The binder covers a mixed surface of helices, strands and loops on the ribonuclease P protein component of a Candidatus Uhrbacteria bacterium. The patch is rich in lysine, arginine and histidine, interspersed with hydrophobic side chains. The binder is a 125-residue nanobody that reaches it through CDR2 and CDR3, and both chains are numbered sequentially, without an antibody numbering scheme. All structures and binding effects described here come from computation, not from measurement.

Target sequence: MVPKENRLRKREDFDRIWKQGRSRHGKLLGLRFAPNQDKVGRCGIMVGLKVSKRATRRNHLRRRIREALRREFLPILGAFDVIIMAHPQSAGASYVDIKKELAFLFGKAGLFKKSS

Starting binder sequence: DVQLVESGGGLVQPGGSLRLSCAASGRTFSDYIFGWFRQAPGKAREFVVAITRRYIYTDAVSLEGRFTISRDNAKNTVYLQINSLRPEDTAVYYCASLVPDGDNYWFVPSSVDYWGQGTLVTVSS

Predicted structure:
Amino acid sequence: MVPKENRLRKREDFDRIWKQGRSRHGKLLGLRFAPNQDKVGRCGIMVGLKVSKRATRRNHLRRRIREALRREFLPILGAFDVIIMAHPQSAGASYVDIKKELAFLFGKAGLFKKSS
Amino acid sequence: DVQLVESGGGLVQPGGSLRLSCAASGRTFSDYIFGWFRQAPGKAREFVVAITRRYIYTDAVSLEGRFTISRDNAKNTVYLQINSLRPEDTAVYYCASLVPDGDNYWFVPSSVDYWGQGTLVTVSS
């Protein structure tokens, strides 16, 4: 479960990210992201019908993405709002595949906390 | 189903302007997300700009302000105005549409539902 303070929930925030953000794409997932004012990284997950028409399959994928975020990426995410969106090819993706792709995408997008 | 037919491509001089048109046939034009991709010789097809019901969005490459997308729902047509044309804008330009899937608004080749045939833009050097 993603901690409450790390959840991207408000429609205004999604709209801002879509209007002002930037994107990075992999084979399985894509990111749309923008800096935020709160200095706490926040994530939202979108898995649509193009991935699977079965709600149980979509929920399984959402859970795998959520768990990867909670365990691996939220602790080191900088002050960004991030929408993670599943490409249709992600329907059969394993946890390991998701973790690898998130690491690649977060790295390419420069989303990790900076040391100085 | 939706069919997309691009027109308006051609040979232009650097610094010139072109307006590309994409005629959409189908019944649900106002709800569909439309966008433009381009493919230069020997390059991958790249995203240029998209228009949804509520927003226009681009990636950083297209933020120079030279590319303007618009739509005319009465004519079922999407336009791409390209100003200050440069030789590197030479490409086949593809109209693309995506049927909305909840809040999924992104344009990547794998998520596109309908492609046009493309219209060639050549900027002479």
């Amino acid at each position: 479960m993603v901690p409450k303070e790390n959840r991207l929930r408000k429609r205004e925030d999604f709209d801002r990210i879509w209007k002002q953000g930037r994107s990075r794409h992999g084979k399985l997932l894509g990111l749309r992201f923008a800096p935020n004012q709160d200095k706490v990284g926040r994530c939202g997950i979108m898995v649509g019908l193009k991935v699977s028409k079965r709600a149980t399959r979509r929920n399984h994928l959402r859970r795998r993405i959520r768990e990867a975020l909670r365990r691996e990426f939220l602790p080191i995410l900088g002050a960004f709002d991030v929408i993670i969106m599943a490409h249709p090819q992600s329907a059969g993706a394993s946890y390991v595949d998701i973790k690898k792709e998130l690491a690649f995408l977060f790295g390419k997008a420069g989303l990790f906390k900076k040391s100085s | 189903d939706v069919q997309l037919v691009e027109s308006g491509g051609g040979l232009v001089q650097p610094g010139g302007s072109l307006r590309l048109s994409c005629a959409a046939s189908g019944r649900t034009f106002s709800d569909y997300i439309f966008g433009w991709f381009r493919q230069a010789p020997g390059k991958a097809r790249e995203f240029v700009v998209a228009i949804t019901r509520r927003y226009i969005y681009t990636d950083a490459v297209s933020l120079e302000g030279r590319f303007t997308i618009s739509r005319d729902n009465a004519k079922n047509t999407v336009y791409l105005q390209i100003n200050s044309l440069r030789p590197e804008d030479t490409a086949v330009y593809y109209c693309a549409s995506l049927v909305p899937d909840g809040d999924n608004y992104w344009f990547v080749p794998s998520s596109v539902d309908y492609w046009g045939q493309g219209t060639l833009v050549t900027v002479s050097s």

Each variant is made from the working design, the best one at that point, and is compared with it.

The first variant carries Y105F, which removes the hydroxyl from a CDR3 tyrosine lying against the target's Trp18. Our model suggests that this does not appreciably affect recognition of the target. Phe105 keeps the same contact, so the hydroxyl seems dispensable here. The working design retains Tyr105.

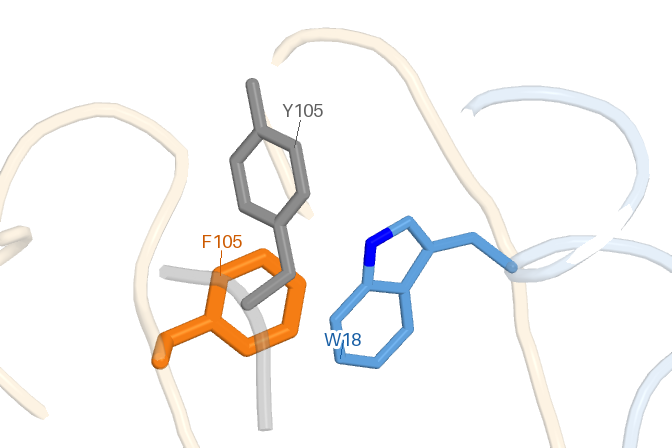
Y105F beside Trp18, with the old side chain in gray, the new one in orange and the target in blue. Throughout, dashed lines are the polar contacts of just the one model drawn; the text follows the consensus of the predictions, so the two can differ.

The next variant combines L98E, V99R and W106I in CDR3. Leu98 and Val99 only graze the target's Lys50, while Trp106 spreads across its Trp18, His25, Gly30, Met85, Ala86 and His87. In this binder, the combination is predicted to boost binding greatly, and it becomes the working design. Glu98 now rests against Lys50, Arg99 remains peripheral, and Ile106 keeps only His87; the binder's Asp101 also loses contact with the target's Gly48. An acid beside a lysine may help, as may less bulk at 106, but no single replacement can be credited.

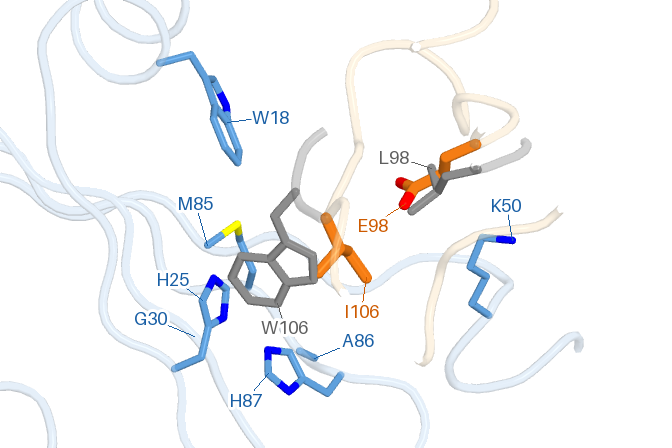
W106I and L98E with the target's Trp18, His25, Lys50, Met85 and His87.

D101W replaces a CDR3 aspartate that touches the target's Leu49 and hydrogen-bonds to its backbone. If it were made, binding would probably be severely compromised. The variant cannot be placed reliably on the target and is dropped. A bulky indole presumably cannot reproduce the close approach of a short carboxylate to the backbone.

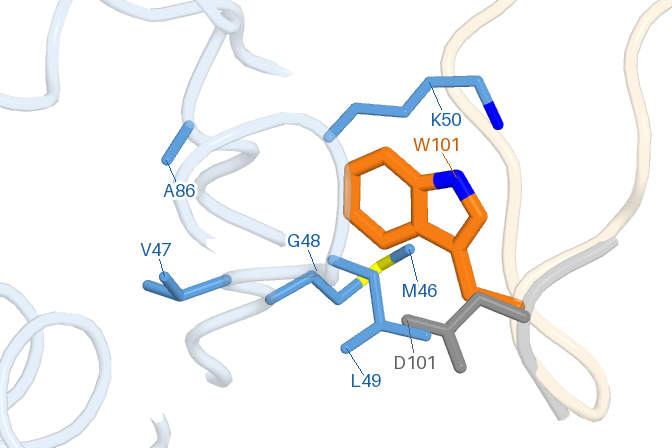
D101W beside the target's Met46 to Lys50 and Ala86.

Y55G, G102Y and I106W come together. Tyr55 in CDR2 leans on the target's Trp18 and Lys19, Gly102 has no persistent partner, and Ile106 touches the target's His87. The predicted binding outcome, relative to the working design, is a large loss, and the variant is set aside. No dependable binding arrangement emerges. Removing a ring, restricting a flexible glycine position and restoring bulk at 106 could each contribute.

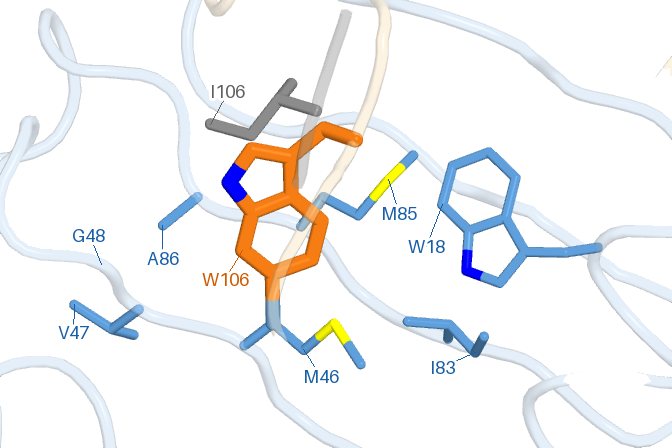
I106W with the target's Trp18, Met46, Met85 and neighbouring residues.

D113N neutralizes the CDR3 aspartate that forms a salt bridge with the target's Lys50. Our model suggests that it hinders recognition, so Asp113 stays. Asn113 still hydrogen-bonds to the lysine, and because the two side chains are nearly the same shape, the lost charge is the likely cause.

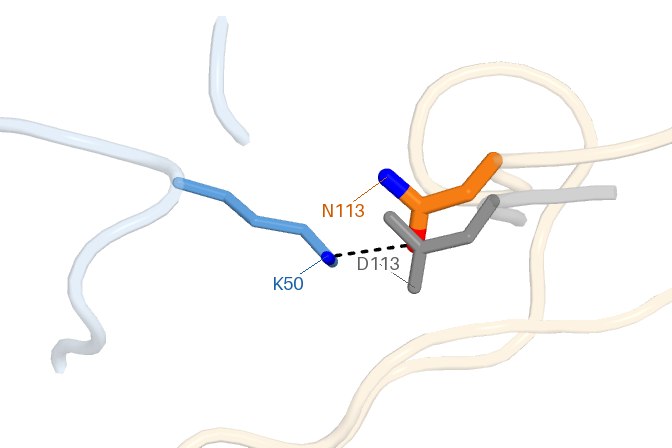
D113N beside the target's Lys50.

Another variant joins Y57N, Y105E and S110K. Both tyrosines contact the target's Trp18, and Ser110 brushes its Pro88 and Gln89. In this binder, the set is expected to reduce binding sharply, and it is not kept. The binder shifts: Asn57 meets the target's Arg32, Lys110 meets His87, and Glu105 and Ile106 lie against Trp18. The binder's Glu98 and Val108 lose their partners, Lys50 and His25. Stripping two rings from around the tryptophan is a plausible cause, though the added lysine may share responsibility.

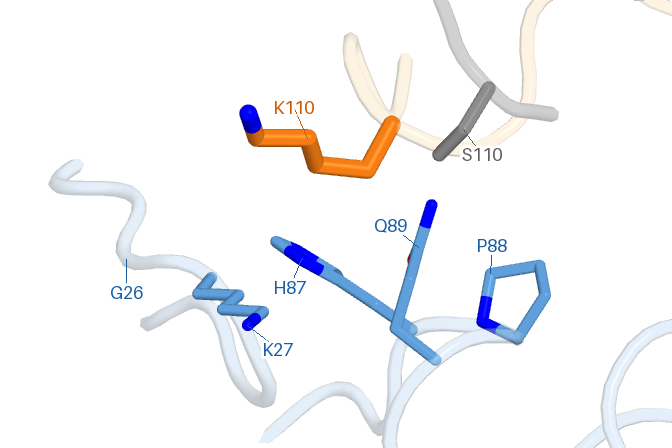
S110K with the target's Gly26, Lys27, His87, Pro88 and Gln89.

V108P alters a CDR3 valine that sits against the target's His25. If it were made, binding would probably be badly compromised, so the valine remains. The model finds no trustworthy placement for the variant. Proline restricts the backbone and removes an amide hydrogen, which may distort the loop.

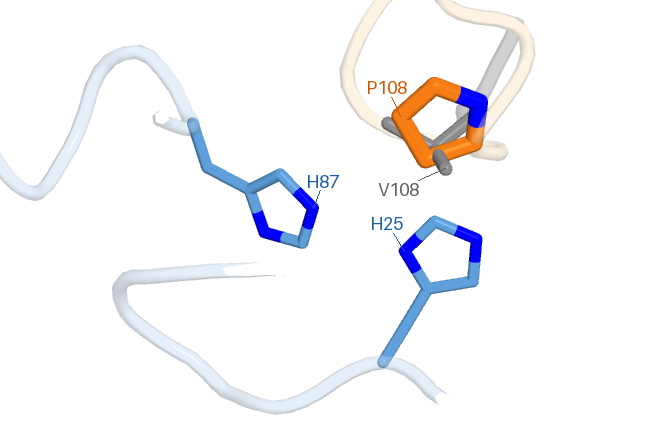
V108P near the target's His25 and His87.

Y57Q exchanges the CDR2 tyrosine resting on the target's Trp18 for glutamine. The computed binding outcome is a large loss, and the working design is unchanged. The position of the binder becomes uncertain, perhaps because a flexible polar amide is a poor substitute for a ring against an indole.

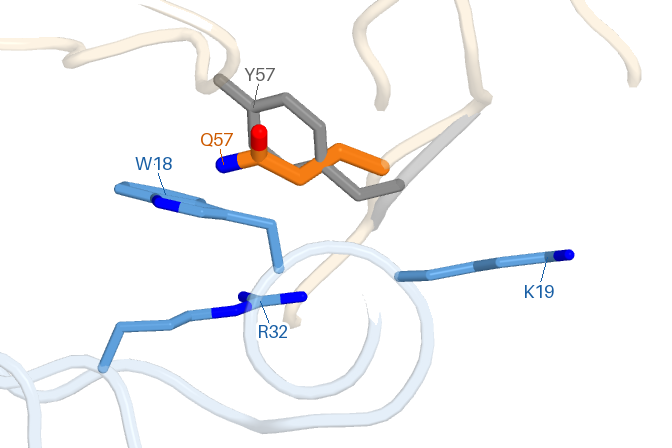
Y57Q, laid onto the earlier design's pose, with the target's Trp18, Lys19 and Arg32.

Y57F changes the same tyrosine, again at the target's Trp18, to phenylalanine. Our model suggests that it greatly enhances recognition, and it enters the working design. Phe57 keeps the contact with Trp18, so the list of partners does not explain the gain. Read alongside Y57Q, the result implies that the ring is useful, whereas the hydroxyl may be costly to remove from water.

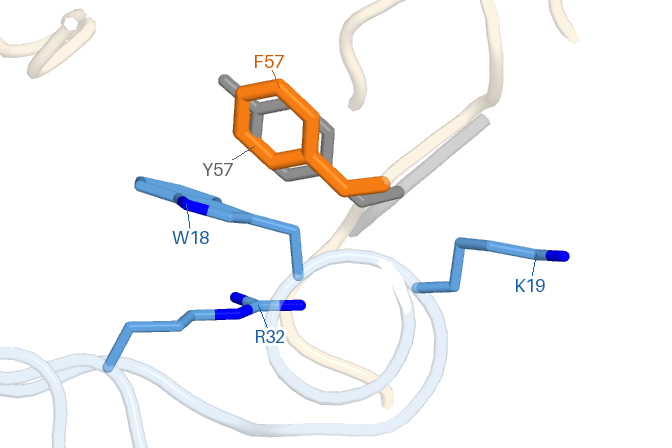
Y57F with the target's Trp18, Lys19 and Arg32.

R54E reverses a charge in CDR2, where Arg54 forms a salt bridge with the target's Asp15 but also lies near its like-charged Arg11. In this binder, the reversal is predicted to reduce binding and is not adopted. Glu54 now sits close to the negative Asp15, while the binder's Ile106 gains contact with the target's Met85. Pairing with Asp15 apparently matters more than avoiding Arg11.

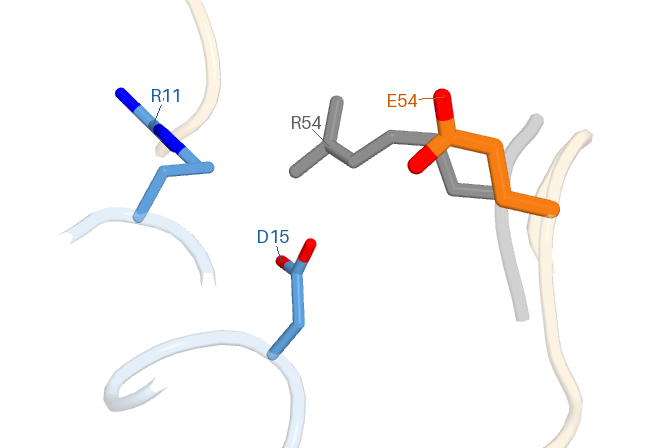
R54E with the target's Arg11 and Asp15.

Y105F returns in the current working design, where Tyr105 still touches the target's Trp18. If it were made here, binding would probably be improved, and it is carried forward. Phe105 keeps that contact; the binder's Arg54 and Ile106 gain contacts with the target's Arg11 and Met85, and its Ser111 loses a backbone hydrogen bond to Lys50. Since the same replacement was neutral earlier, its value seems to depend on the intervening changes, possibly including Phe57 beside the same tryptophan.

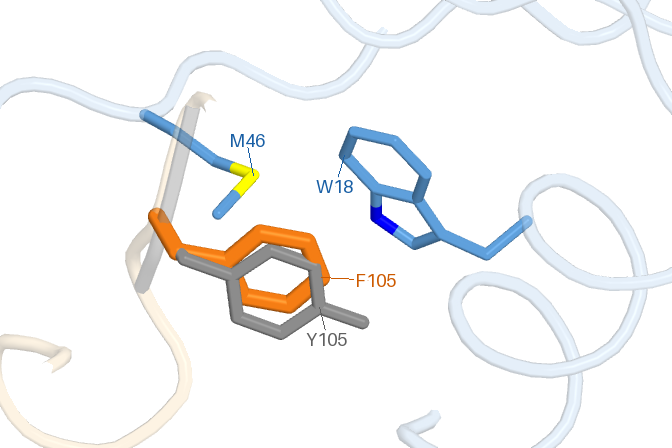
Y105F with the target's Trp18 and Met46.

I56S, T58S and F105Y are then combined. Ile56 skims the target's Lys19, Thr58 makes a backbone hydrogen bond with its Arg32, and Phe105 adjoins its Trp18. The predicted binding outcome is a loss, and none is retained. All these contacts survive, while the binder's Val61 gains the target's Arg22 and its Arg54 loses contact with Arg11. Undoing Y105F may account for the decline, but the serines cannot be excluded.

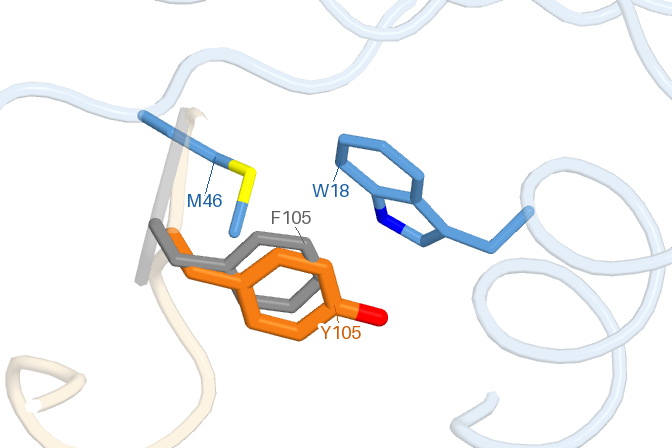
F105Y with the target's Trp18 and Met46.

I106F places a ring where isoleucine contacts the target's Met85 and His87. Our model suggests that it strongly hinders recognition, so Ile106 stays. Phe106 touches Met85 and Ala86 but leaves His87, and the binder's Ser111 regains its backbone hydrogen bond to the target's Lys50. The site seems to suit a compact branched side chain, consistent with both combined variants that exchanged tryptophan and isoleucine here.

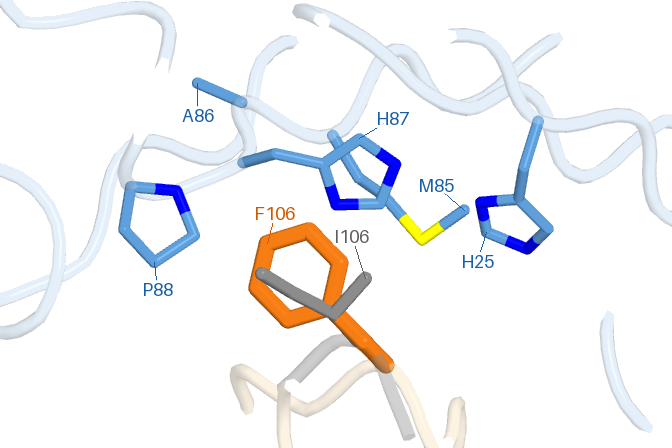
I106F with the target's His25 and Met85 to Pro88.

S111R lengthens a CDR3 serine lying against the target's Lys50. In this binder, it is expected to reduce binding substantially, and it is discarded. Arg111 contacts the target's Pro88 instead, and the binder's Arg54 loses contact with Arg11. A long cation is probably ill suited to a position next to a lysine.

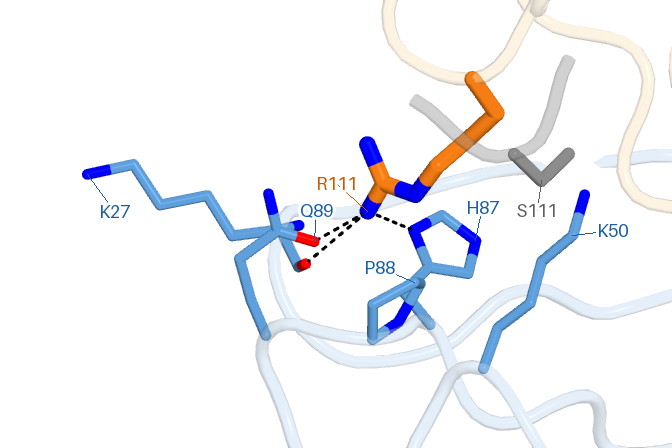
S111R with the target's Lys27, Lys50, His87, Pro88 and Gln89.

S111T adds a methyl group to the same serine beside the target's Lys50. If it were made, binding would probably be essentially untouched, and the working design keeps serine. Thr111 touches both Lys50 and Pro88 and makes a backbone hydrogen bond with the lysine. A small neutral residue evidently fits, although the extra contacts bring no clear benefit.

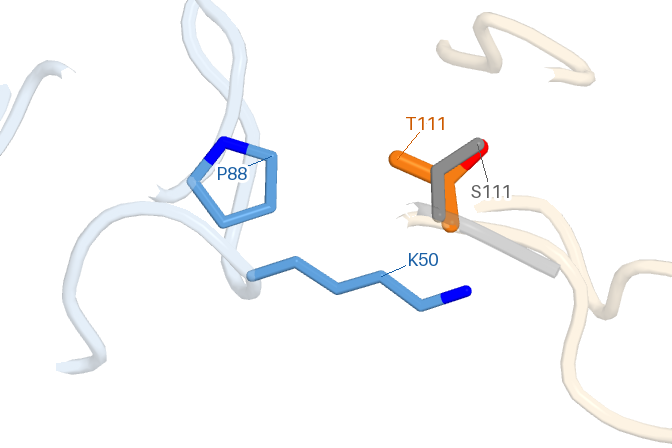
S111T with the target's Lys50 and Pro88.

I56T makes a polar residue of the isoleucine that only skims the target's Lys19. The computed binding outcome is a wash, so Ile56 remains. Thr56 is just as marginal to the interface, which probably explains the indifference.

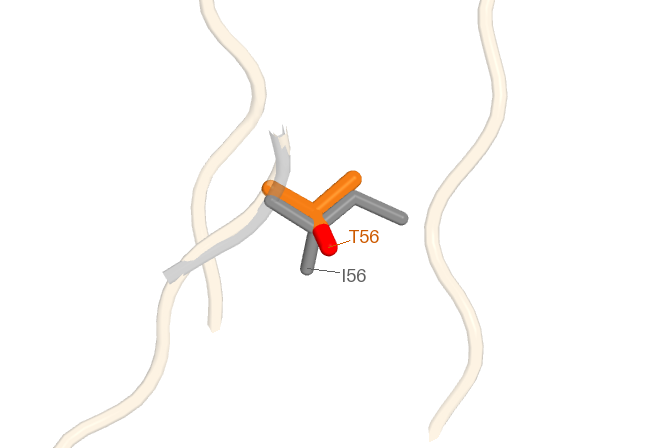
I56T, with no target residue close enough to be drawn.

A further variant combines I56S, N104Y and F105Y. Ile56 lies at the edge of the target's Lys19, Asn104 touches its Met46, and Phe105 its Trp18. Our model suggests that together they hinder recognition, and the working design stands. The old contacts persist, and Tyr104 additionally reaches the target's Gly48. Both variants containing I56S and F105Y fare worse, so the result says little about Tyr104 itself.

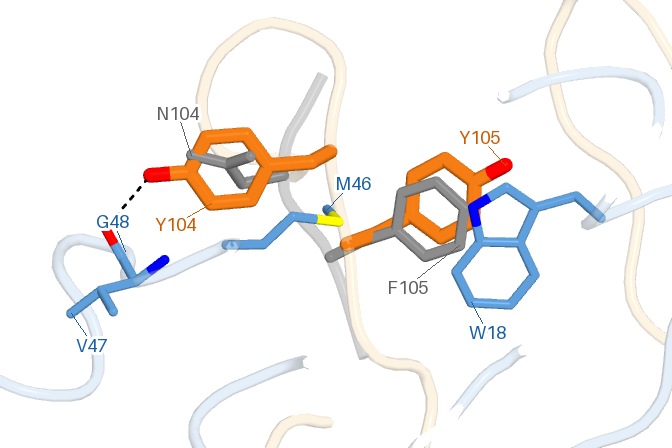
N104Y and F105Y with the target's Trp18, Met46, Val47 and Gly48.

The best design overall carries Y57F, L98E, V99R, Y105F and W106I. It is predicted to bind far better than the starting nanobody, and its interface is modelled with confidence.

Final binder sequence: DVQLVESGGGLVQPGGSLRLSCAASGRTFSDYIFGWFRQAPGKAREFVVAITRRYIFTDAVSLEGRFTISRDNAKNTVYLQINSLRPEDTAVYYCASERPDGDNFIFVPSSVDYWGQGTLVTVSS

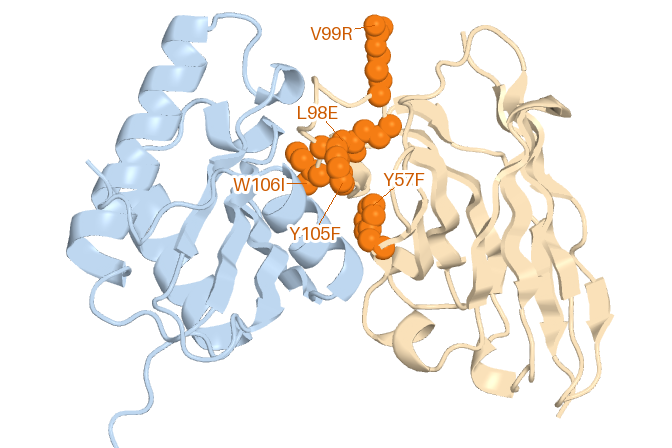
The final complex, with the target in pale blue, the binder in pale orange and side chains that differ from the start as orange spheres.

The predictions favor a binder that surrounds the target's Trp18 with aromatic rings: phenylalanine at 57 and, in this setting, at 105, alongside Tyr55, whose role is not tested alone. They favor an acid at 113 facing the target's Lys50, with Glu98 nearby as part of a beneficial combination, and arginine at 54 opposite the target's Asp15. In CDR3 they also favor aspartate at 101 against the backbone of the target's Leu49, isoleucine at 106 against its Met85 and His87, valine at 108 against its His25, and serine or threonine at 111. Position 56 tolerates isoleucine or threonine. The predictions argue against polar amides at 57, bulky rings at 101 or 106, proline at 108, arginine at 111, and any replacement that breaks either salt bridge.